# Interface edits in a minibinder against a Streptomyces TetR/AcrR regulator

The target was a TetR/AcrR family transcriptional regulator from Streptomyces.

Target sequence: MSWPAVTAADDTTDREHLRSALTSDSWAALHAAIVEAAPGAGSVLEVIDRVVSAMVHVGDRVLFLFASAEGNPSDADTPVANAVDELLVAEIERGQRQGELDATVPARWIQRMVWSIVYTGLHATGDGLVAGHGVDDLIRWTLRGAISAR

Starting minibinder sequence: RREEIREKFVRFFRRRAEAERRGEDPNDVEELAYELSSLMLSDPGFGEALAEFLDEDWPDAIERVRREAA

This is the structural model for those sequences.
């Protein structure tokens, strides 16, 4: 009877499989939501407003991705994750070229600020620091102050 | 929330062990992933708790399943 031995032998593989499935699903949901936000349509500040709403709507799966990447850095180095990254950087660069966004800093610095402020808002909602229905307004207000051109 | 994740984990792996004992097709880890993803849609804070469970609680939870199946 090989029952417990079969389960034991697959323990690390099952954990990695489950994490991979959750990560893949979370990135796919985030990518789809950002594509639906219509990057390239309208001003870059309007695109960022829609992307923030999309990220907040995806919500806890964004928090899962952040927490998972702390222990498993390769989770953020997948084709879908890279596609999300490229979409965001392209919009930020467009905004810098058009004079909407601060062009004195690298586009990837602004991208990191977008992720960090979204994470902060989502975490603050989970902690009860802010009301859930107002968090996207607070995120957008904070971002506009940080990334807009003078 | 970690306790709710642990309960779903234990229930899933008990069913898998039972299916294997009967010579039946065991449930796929992807089914558990689907269930947990659904909770992330509707339960604030569940996503972070799930990542912590996978990193910190998994060894103890799987060992409990093994002891109960023995």
């Amino acid at each position: 009877m090989s029952w417990p031995a079969v389960t034991a032998a697959d323990d690390t593989t099952d954990r990695e499989h489950l994490r991979s499935a959750l990560t893949s699903d979370s990135w796919a949901a985030l990518h789809a939501a950002i594509v639906e936000a219509a990057p390239g349509a309208g001003s870059v500040l309007e695109v960022i407003d829609r992307v923030v709403s999309a990220m907040v709507h995806v919500g806890d799966r964004v928090l899962f991705l952040f927490a998972s990447a702390e222990g498993n850095p390769s989770d953020a180095d997948t084709p879908v994750a890279n596609a999300v990254d490229e979409l965001l950087v392209a919009e930020i660069e467009r905004g810098q070229r058009q004079g909407e966004l601060d062009a004195t800093v690298p586009a990837r610095w602004i991208q990191r600020m977008v992720w960090s402020i979204v994470y902060t808002g989502l975490h603050a909602t989970g902690d009860g620091l802010v009301a859930g229905h107002g968090v996207d307004d607070l995120i957008r207000w904070t971002l506009r102050g940080a990334i807009s051109a003078r | 929330r970690r306790e709710e994740i642990r309960e779903k984990f234990v229930r899933f792996f008990r069913r898998r062990a039972e299916a294997e004992r009967r010579g039946e097709d065991p449930n796929d880890v992807e089914e558990l992933a689907y269930e947990l993803s659904s909770l992330m849609l509707s339960d604030p804070g569940f996503g972070e708790a799930l990542a912590e469970f996978l990193d910190e609680d998994w060894p103890d939870a799987i060992e409990r399943v093994r002891r109960e199946a023995a």

All structures and effects were computed rather than measured, with each effect drawn from a comparison of predicted interfaces.

## R16Y

The predicted effect of R16Y, in the binder's first helix, was negative. Arg16 had formed a salt bridge with the target's Asp14, whereas the tyrosine lay against the target's Trp3 and hydrogen-bonded to its backbone. The new contacts apparently did not make up for the lost charge pair, and the starting design remained the running best.

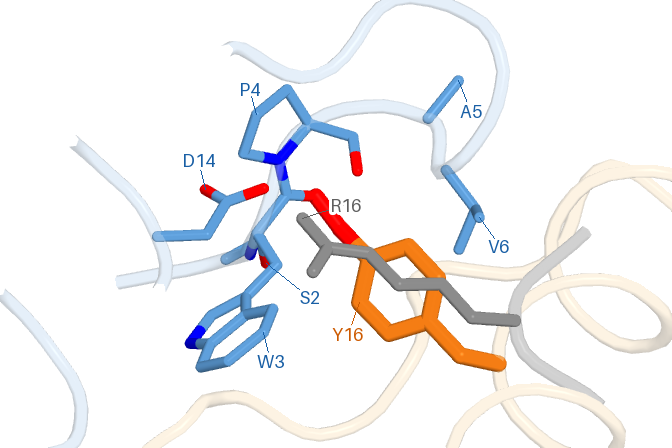
R16Y, with the old side chain in gray, the new one in orange and target residues, including Trp3 and Asp14, in blue. In every panel, a dashed line is a polar contact in that particular model; only those that persist from model to model count as bonds in the text.

## R1P

R1P, at the binder's N-terminus, had a positive predicted effect and was carried forward. Neither arginine nor proline made a lasting contact with the target, and elsewhere the binder's Gly47 lost its backbone hydrogen bond to the target's Asp60. The contacts did not explain the gain.

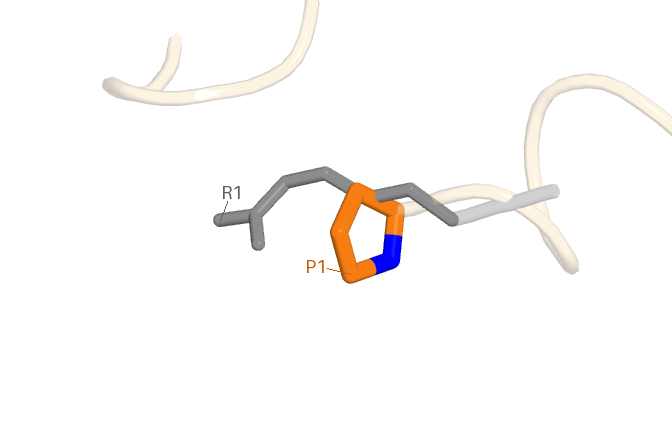
R1P, with no target residue near enough to be shown.

## V29F

For V29F, in the second helix, the predicted effect was negative, and valine was retained. Both side chains rested against the target's Asp14, His17 and Leu18, and the bond between the binder's Gly47 and the target's Asp60 returned. Since no partner was lost, the aromatic ring may simply have been too bulky to fit well against this target helix.

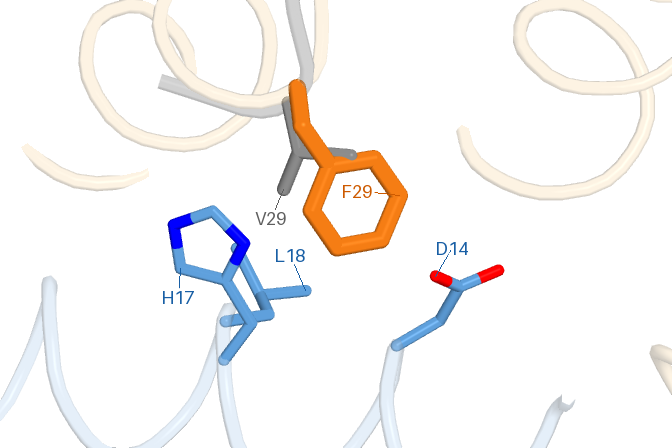
V29F beside the target's Asp14, His17 and Leu18.

## L50A

L50A, in the third helix, was neutral in the prediction and was not kept. Leucine had touched the target's Leu22 and Phe64, while alanine reached only Phe64. The binder's Asp55 gained a backbone hydrogen bond with the target's Arg15, and the binder's Glu30 lost its bond to the target's His17. The full length of leucine seemed dispensable here.

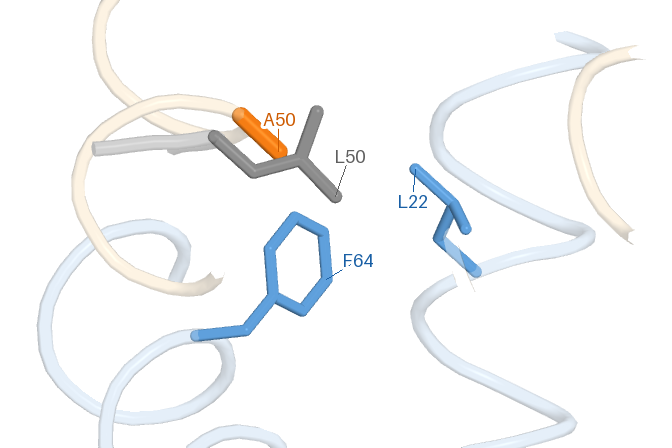
L50A with the target's Leu22 and Phe64.

## L36R

A large negative predicted effect followed L36R, in the second helix, and the edit was discarded. Leu36 had made a hydrophobic contact with the target's Leu18, but the mutant could not be placed reliably on the target. A likely cause was the cost of burying a long, charged side chain against a nonpolar patch.

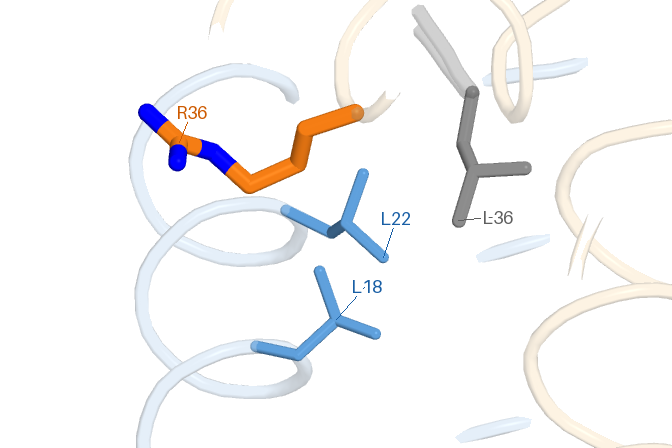
L36R, overlaid on the earlier design's pose, near the target's Leu18 and Leu22.

## L54T and I62Y

Together, the third-helix edits L54T and I62Y had a strongly negative predicted effect, and neither was kept. The binder's Leu54 had nestled against the target's Leu18, Arg19 and Phe64 and made a backbone hydrogen bond with its Arg15, while the binder's Ile62 had touched the target's Asp11. The mutant's binding geometry was uncertain. A small, polar threonine may have covered the hydrophobic patch poorly, but the bulky tyrosine could also have been responsible.

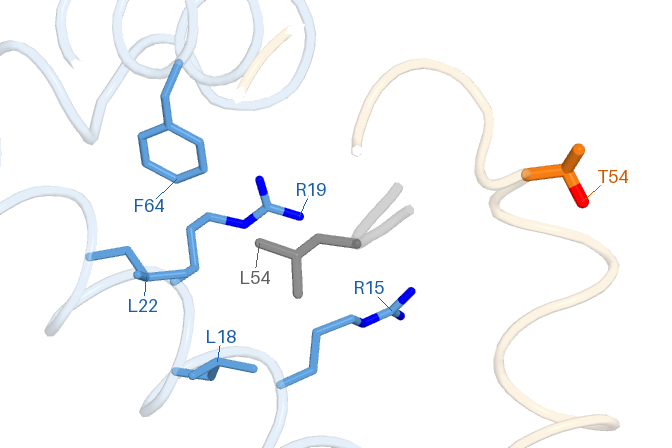
L54T, superimposed on the earlier design's pose, with the target's Arg15, Leu18, Arg19, Leu22 and Phe64.

## V29A and D55N

The mutant combining V29A in the second helix with D55N in the third also showed a large negative predicted effect and was dropped. Valine had contacted the target's Asp14, His17 and Leu18, and aspartate had formed a salt bridge with the target's Arg19. No dependable arrangement of the complex emerged. Alanine offers less packing surface and asparagine lacks the negative charge, so either edit, or both, could have caused the loss.

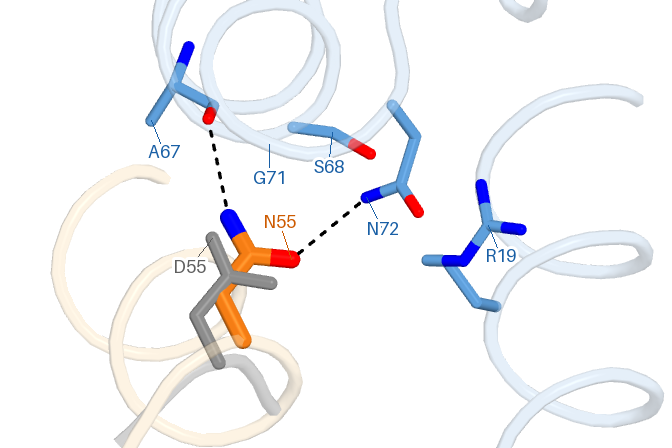
D55N among the target's Arg19, Ala67, Ser68, Gly71 and Asn72.

## L54I and R66F

Pairing L54I with R66F, both in the third helix, had no clear predicted effect, so the running best stood. Ile54 kept leucine's contacts with the target's Arg15, Leu18 and Arg19 but not with its Phe64. Phe66 still lay against the target's Trp3 and added its Thr7, but gave up the salt bridge to its Asp11. The binder's Asp55 gained a backbone hydrogen bond with the target's Arg15. These gains and losses may have balanced.

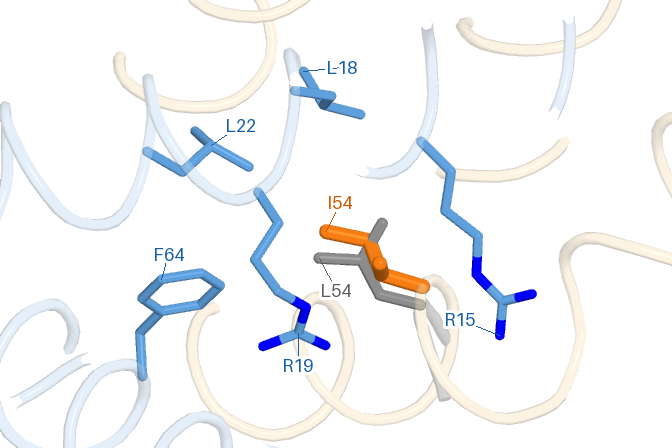
L54I facing the target's Arg15, Leu18, Arg19, Leu22 and Phe64.

## L41F

The predicted effect of L41F, late in the second helix, was neutral, and leucine stayed. Phenylalanine leaned on the target's Arg61 just as leucine had. A larger nonpolar group seemed to add nothing beside this charged residue.

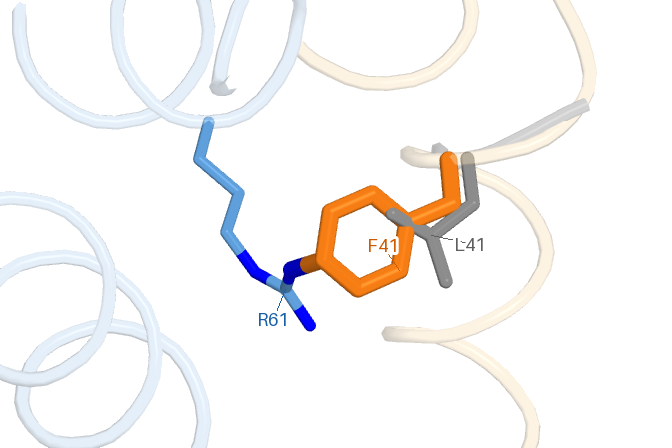
L41F next to the target's Arg61.

## I62L

I62L, in the third helix, left the prediction essentially unchanged and was not adopted. Both isomers touched the target's Asp11, suggesting that this contact depended little on where the side chain branched.

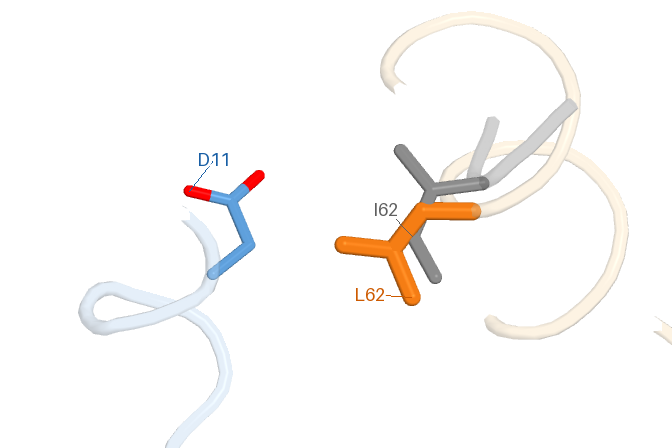
I62L next to the target's Asp11.

## V29I and L54I

The combination of V29I and L54I had a positive predicted effect, and this mutant became the running best. In the second helix, Ile29 contacted the target's Asp14 and His17, though in this model it no longer touched Leu18. In the third, Ile54 again kept the target's Arg15, Leu18 and Arg19 and lost its Phe64, while the binder's Asp55 gained the backbone hydrogen bond with Arg15.

Modest reshaping of the aliphatic side chains may have seated the binder better. L54I had been neutral alongside R66F, but neither isoleucine edit was tested alone, so the gain could be assigned only to the pair.

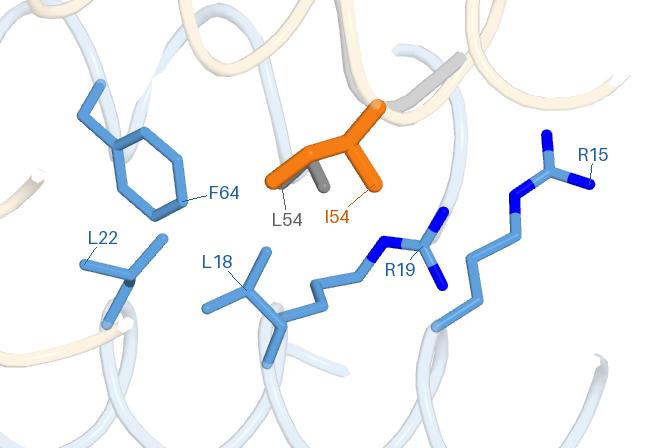
L54I with the target's Arg15, Leu18, Arg19, Leu22 and Phe64 around it.

## L41E and R66A

With L41E in the second helix and R66A in the third, the net predicted effect was neutral, and neither edit was carried forward. Glu41 kept leucine's packing against the target's Arg61 and added a salt bridge to it, whereas Ala66 lost arginine's salt bridge to the target's Asp11. The binder's Trp58 gained a hydrogen bond to that aspartate, and the binder's Ala51 lost contact with the target's Ser68. One charge pair may have been traded for another of similar value.

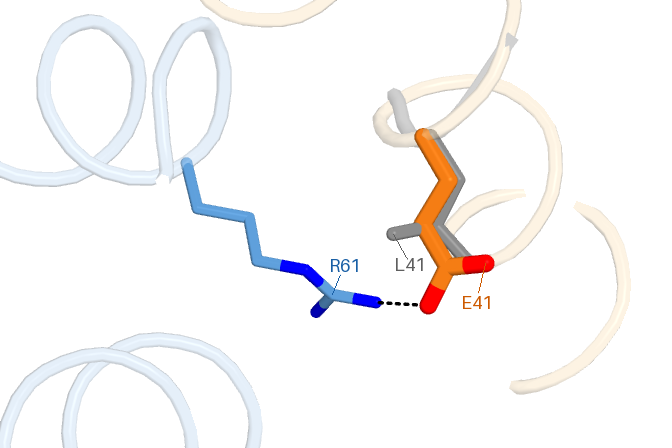
L41E alongside the target's Arg61.

## D43T

No appreciable predicted effect came from D43T, in the loop between the second and third helices, and it was set aside. Aspartate and threonine both only grazed the target's Asp60, probably too lightly for the removal of a like charge to matter.

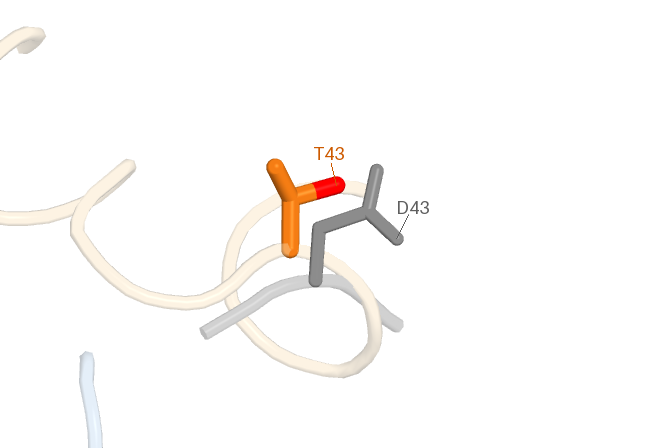
D43T, with no target residue close enough to appear.

## E30D and A33G

The second-helix edits E30D and A33G were jointly neutral in the prediction and were not kept. Asp30 preserved the hydrogen bond to the target's His17. Ala33 had only brushed the target's Leu18, Ala21 and Leu22, and glycine stayed in marginal contact with the two leucines. The binder's Leu32, Leu36 and Ile54 all lost their packing against the target's Leu18, so the contacts did not readily explain the lack of a penalty.

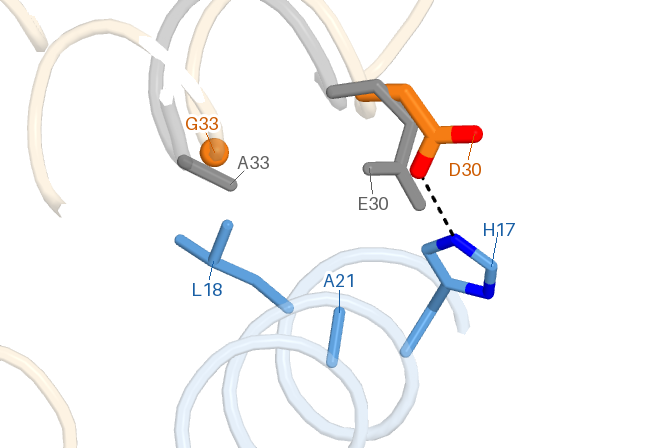
E30D and A33G near the target's His17, Leu18 and Ala21.

## L32I and P59I

The predicted effect was negative for L32I in the second helix combined with P59I in the third, leaving the running best unchanged. Leu32 had sat against the target's Leu18, which isoleucine scarcely reached. Pro59 had skimmed the target's Arg15, and Ile59 skimmed both that residue and the target's Asp11.

Elsewhere, the binder's Phe9, Ser37 and Ile54 gained contacts with the target's Leu18, Arg61 and Arg15, respectively, but the binder's Ile54 and Asp55 lost their backbone hydrogen bonds with Arg15. Those losses or the looser fit at position 32 may have outweighed the gains, although the two edits could not be separated.

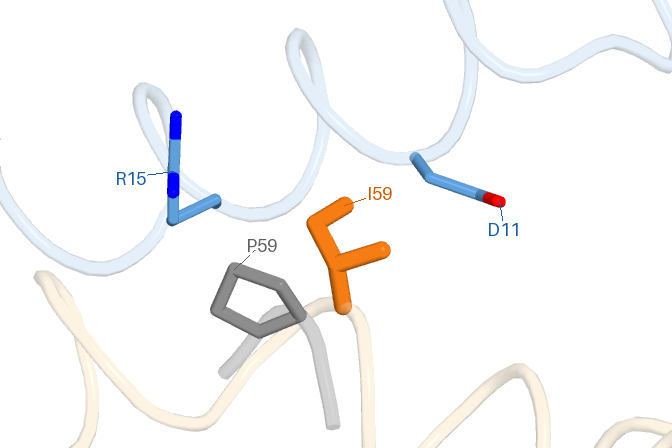
P59I near the target's Asp11 and Arg15.

## L41D

L41D, in the second helix, produced a positive predicted effect and joined the running best. Leucine's packing against the target's Arg61 gave way to a salt bridge. Because phenylalanine had changed little here, complementary charge appeared more useful than added bulk. Glutamate had formed a similar bridge without a net gain, perhaps because the accompanying R66A offset it or because the shorter aspartate fitted better.

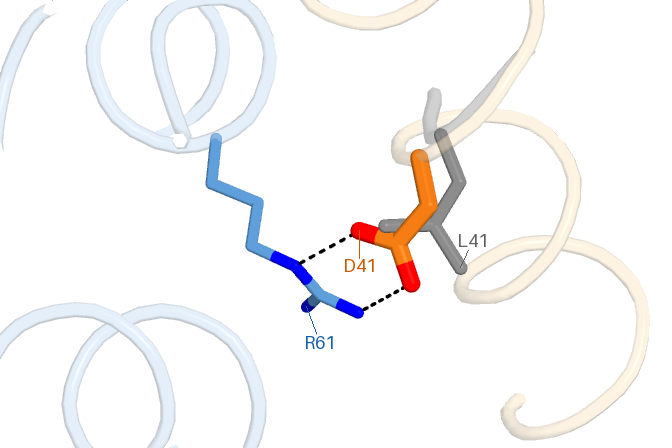
L41D beside the target's Arg61.

## L50H

L50H, in the third helix, had a negative predicted effect, and leucine was retained. Histidine kept the contact with the target's Phe64 but lost that with its Leu22, which the binder's Leu36 now touched. The binder's Asp55 also lost a hydrogen bond to the target's Asn72. Alanine had given up the same Leu22 contact without penalty, so the likelier problem was a polar ring in a hydrophobic site.

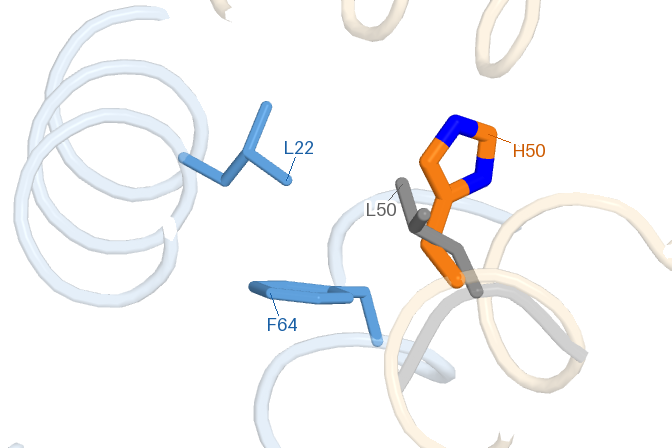
L50H with the target's Leu22 and Phe64.

## E30D

On its own, E30D in the second helix had a neutral predicted effect and was not adopted. Glutamate had both packed against and hydrogen-bonded to the target's His17, while aspartate kept only the hydrogen bond. Either acidic side chain appeared sufficient.

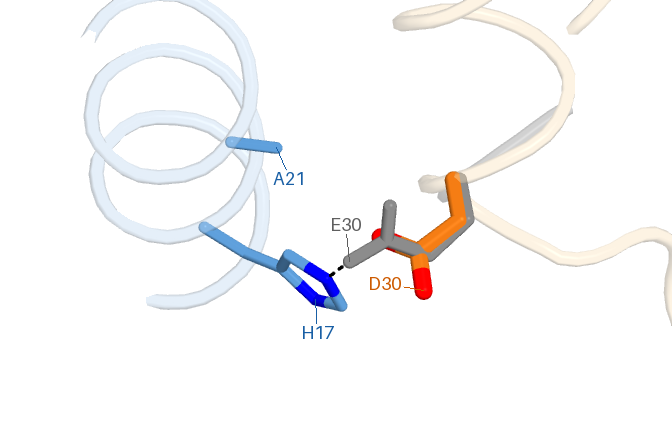
E30D beside the target's His17 and Ala21.

## K8I and E30D

Combining K8I in the first helix with E30D made no evident difference to the prediction, and the running best was kept. Neither lysine nor isoleucine at position 8 engaged the target consistently, and Asp30 again held only the hydrogen bond to the target's His17. The binder's Glu48 lost contact with the target's Leu63, and the binder's Arg66 lost its salt bridge to the target's Asp11, at no apparent cost.

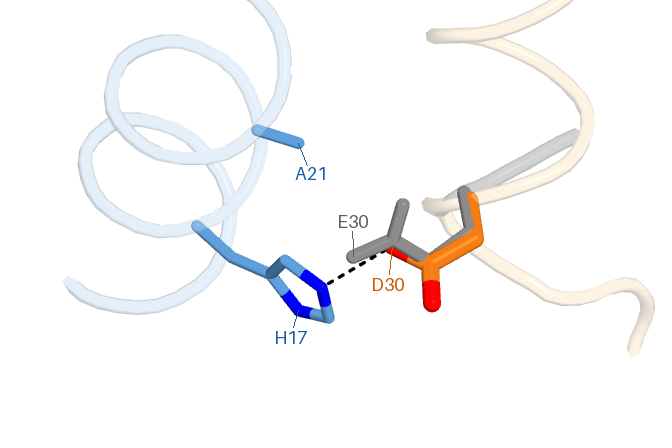
E30D with the target's His17 and Ala21 nearby.

## The final design: R1P, V29I, L41D and L54I

The best design overall carried R1P, V29I, L41D and L54I. Their combined predicted effect relative to the start was large and positive, and the interface was modelled with confidence.

Final sequence: PREEIREKFVRFFRRRAEAERRGEDPNDIEELAYELSSLMDSDPGFGEALAEFIDEDWPDAIERVRREAA

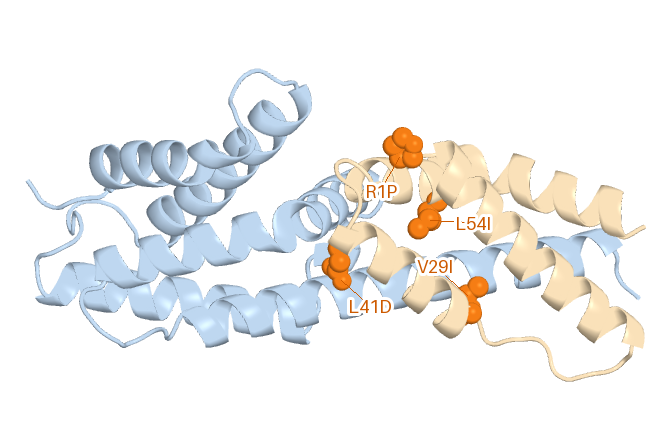
The whole final complex, with the target in pale blue, the binder in pale orange and the side chains that differ from the start as orange spheres.

## What the predictions favored

The predictions favored a hydrophobic core covering the target's Leu18, Leu22 and Phe64. The binder supplied it through Ile29, Leu32, Leu36 and Met40 on the second helix and Leu50, Ala51, Ile54 and Trp58 on the third. Medium-sized aliphatic side chains suited binder positions 29 and 54, where isoleucines were beneficial as a pair. Leucine remained the choice at positions 32 and 36, and position 50 accepted either leucine or alanine.

Around this core, the favored design matched the target's charges. The binder's Arg16, Asp41 and Asp55 paired with the target's Asp14, Arg61 and Arg19, respectively, and single edits supported arginine at 16 and aspartate at 41. The binder's Glu30, Ser37, Gly45 and Glu48 added hydrogen bonds to the target's His17, Asp25, Asp60 and His123, in that order. Binder positions 8, 30, 33, 43 and 66 tolerated the edits tried, position 62 accepted leucine, and proline was favored at position 1 for no visible interface reason.

The predictions argued against placing arginine at binder position 36, histidine at 50 or phenylalanine at 29, and against trading the charge at 16 for tyrosine. They also disfavored L32I with P59I and, much more strongly, L54T with I62Y and V29A with D55N, although the responsible edit in each pair remained unresolved. Overall, predicted binding was best served by a close-fitting nonpolar center with complementary charges at its rim.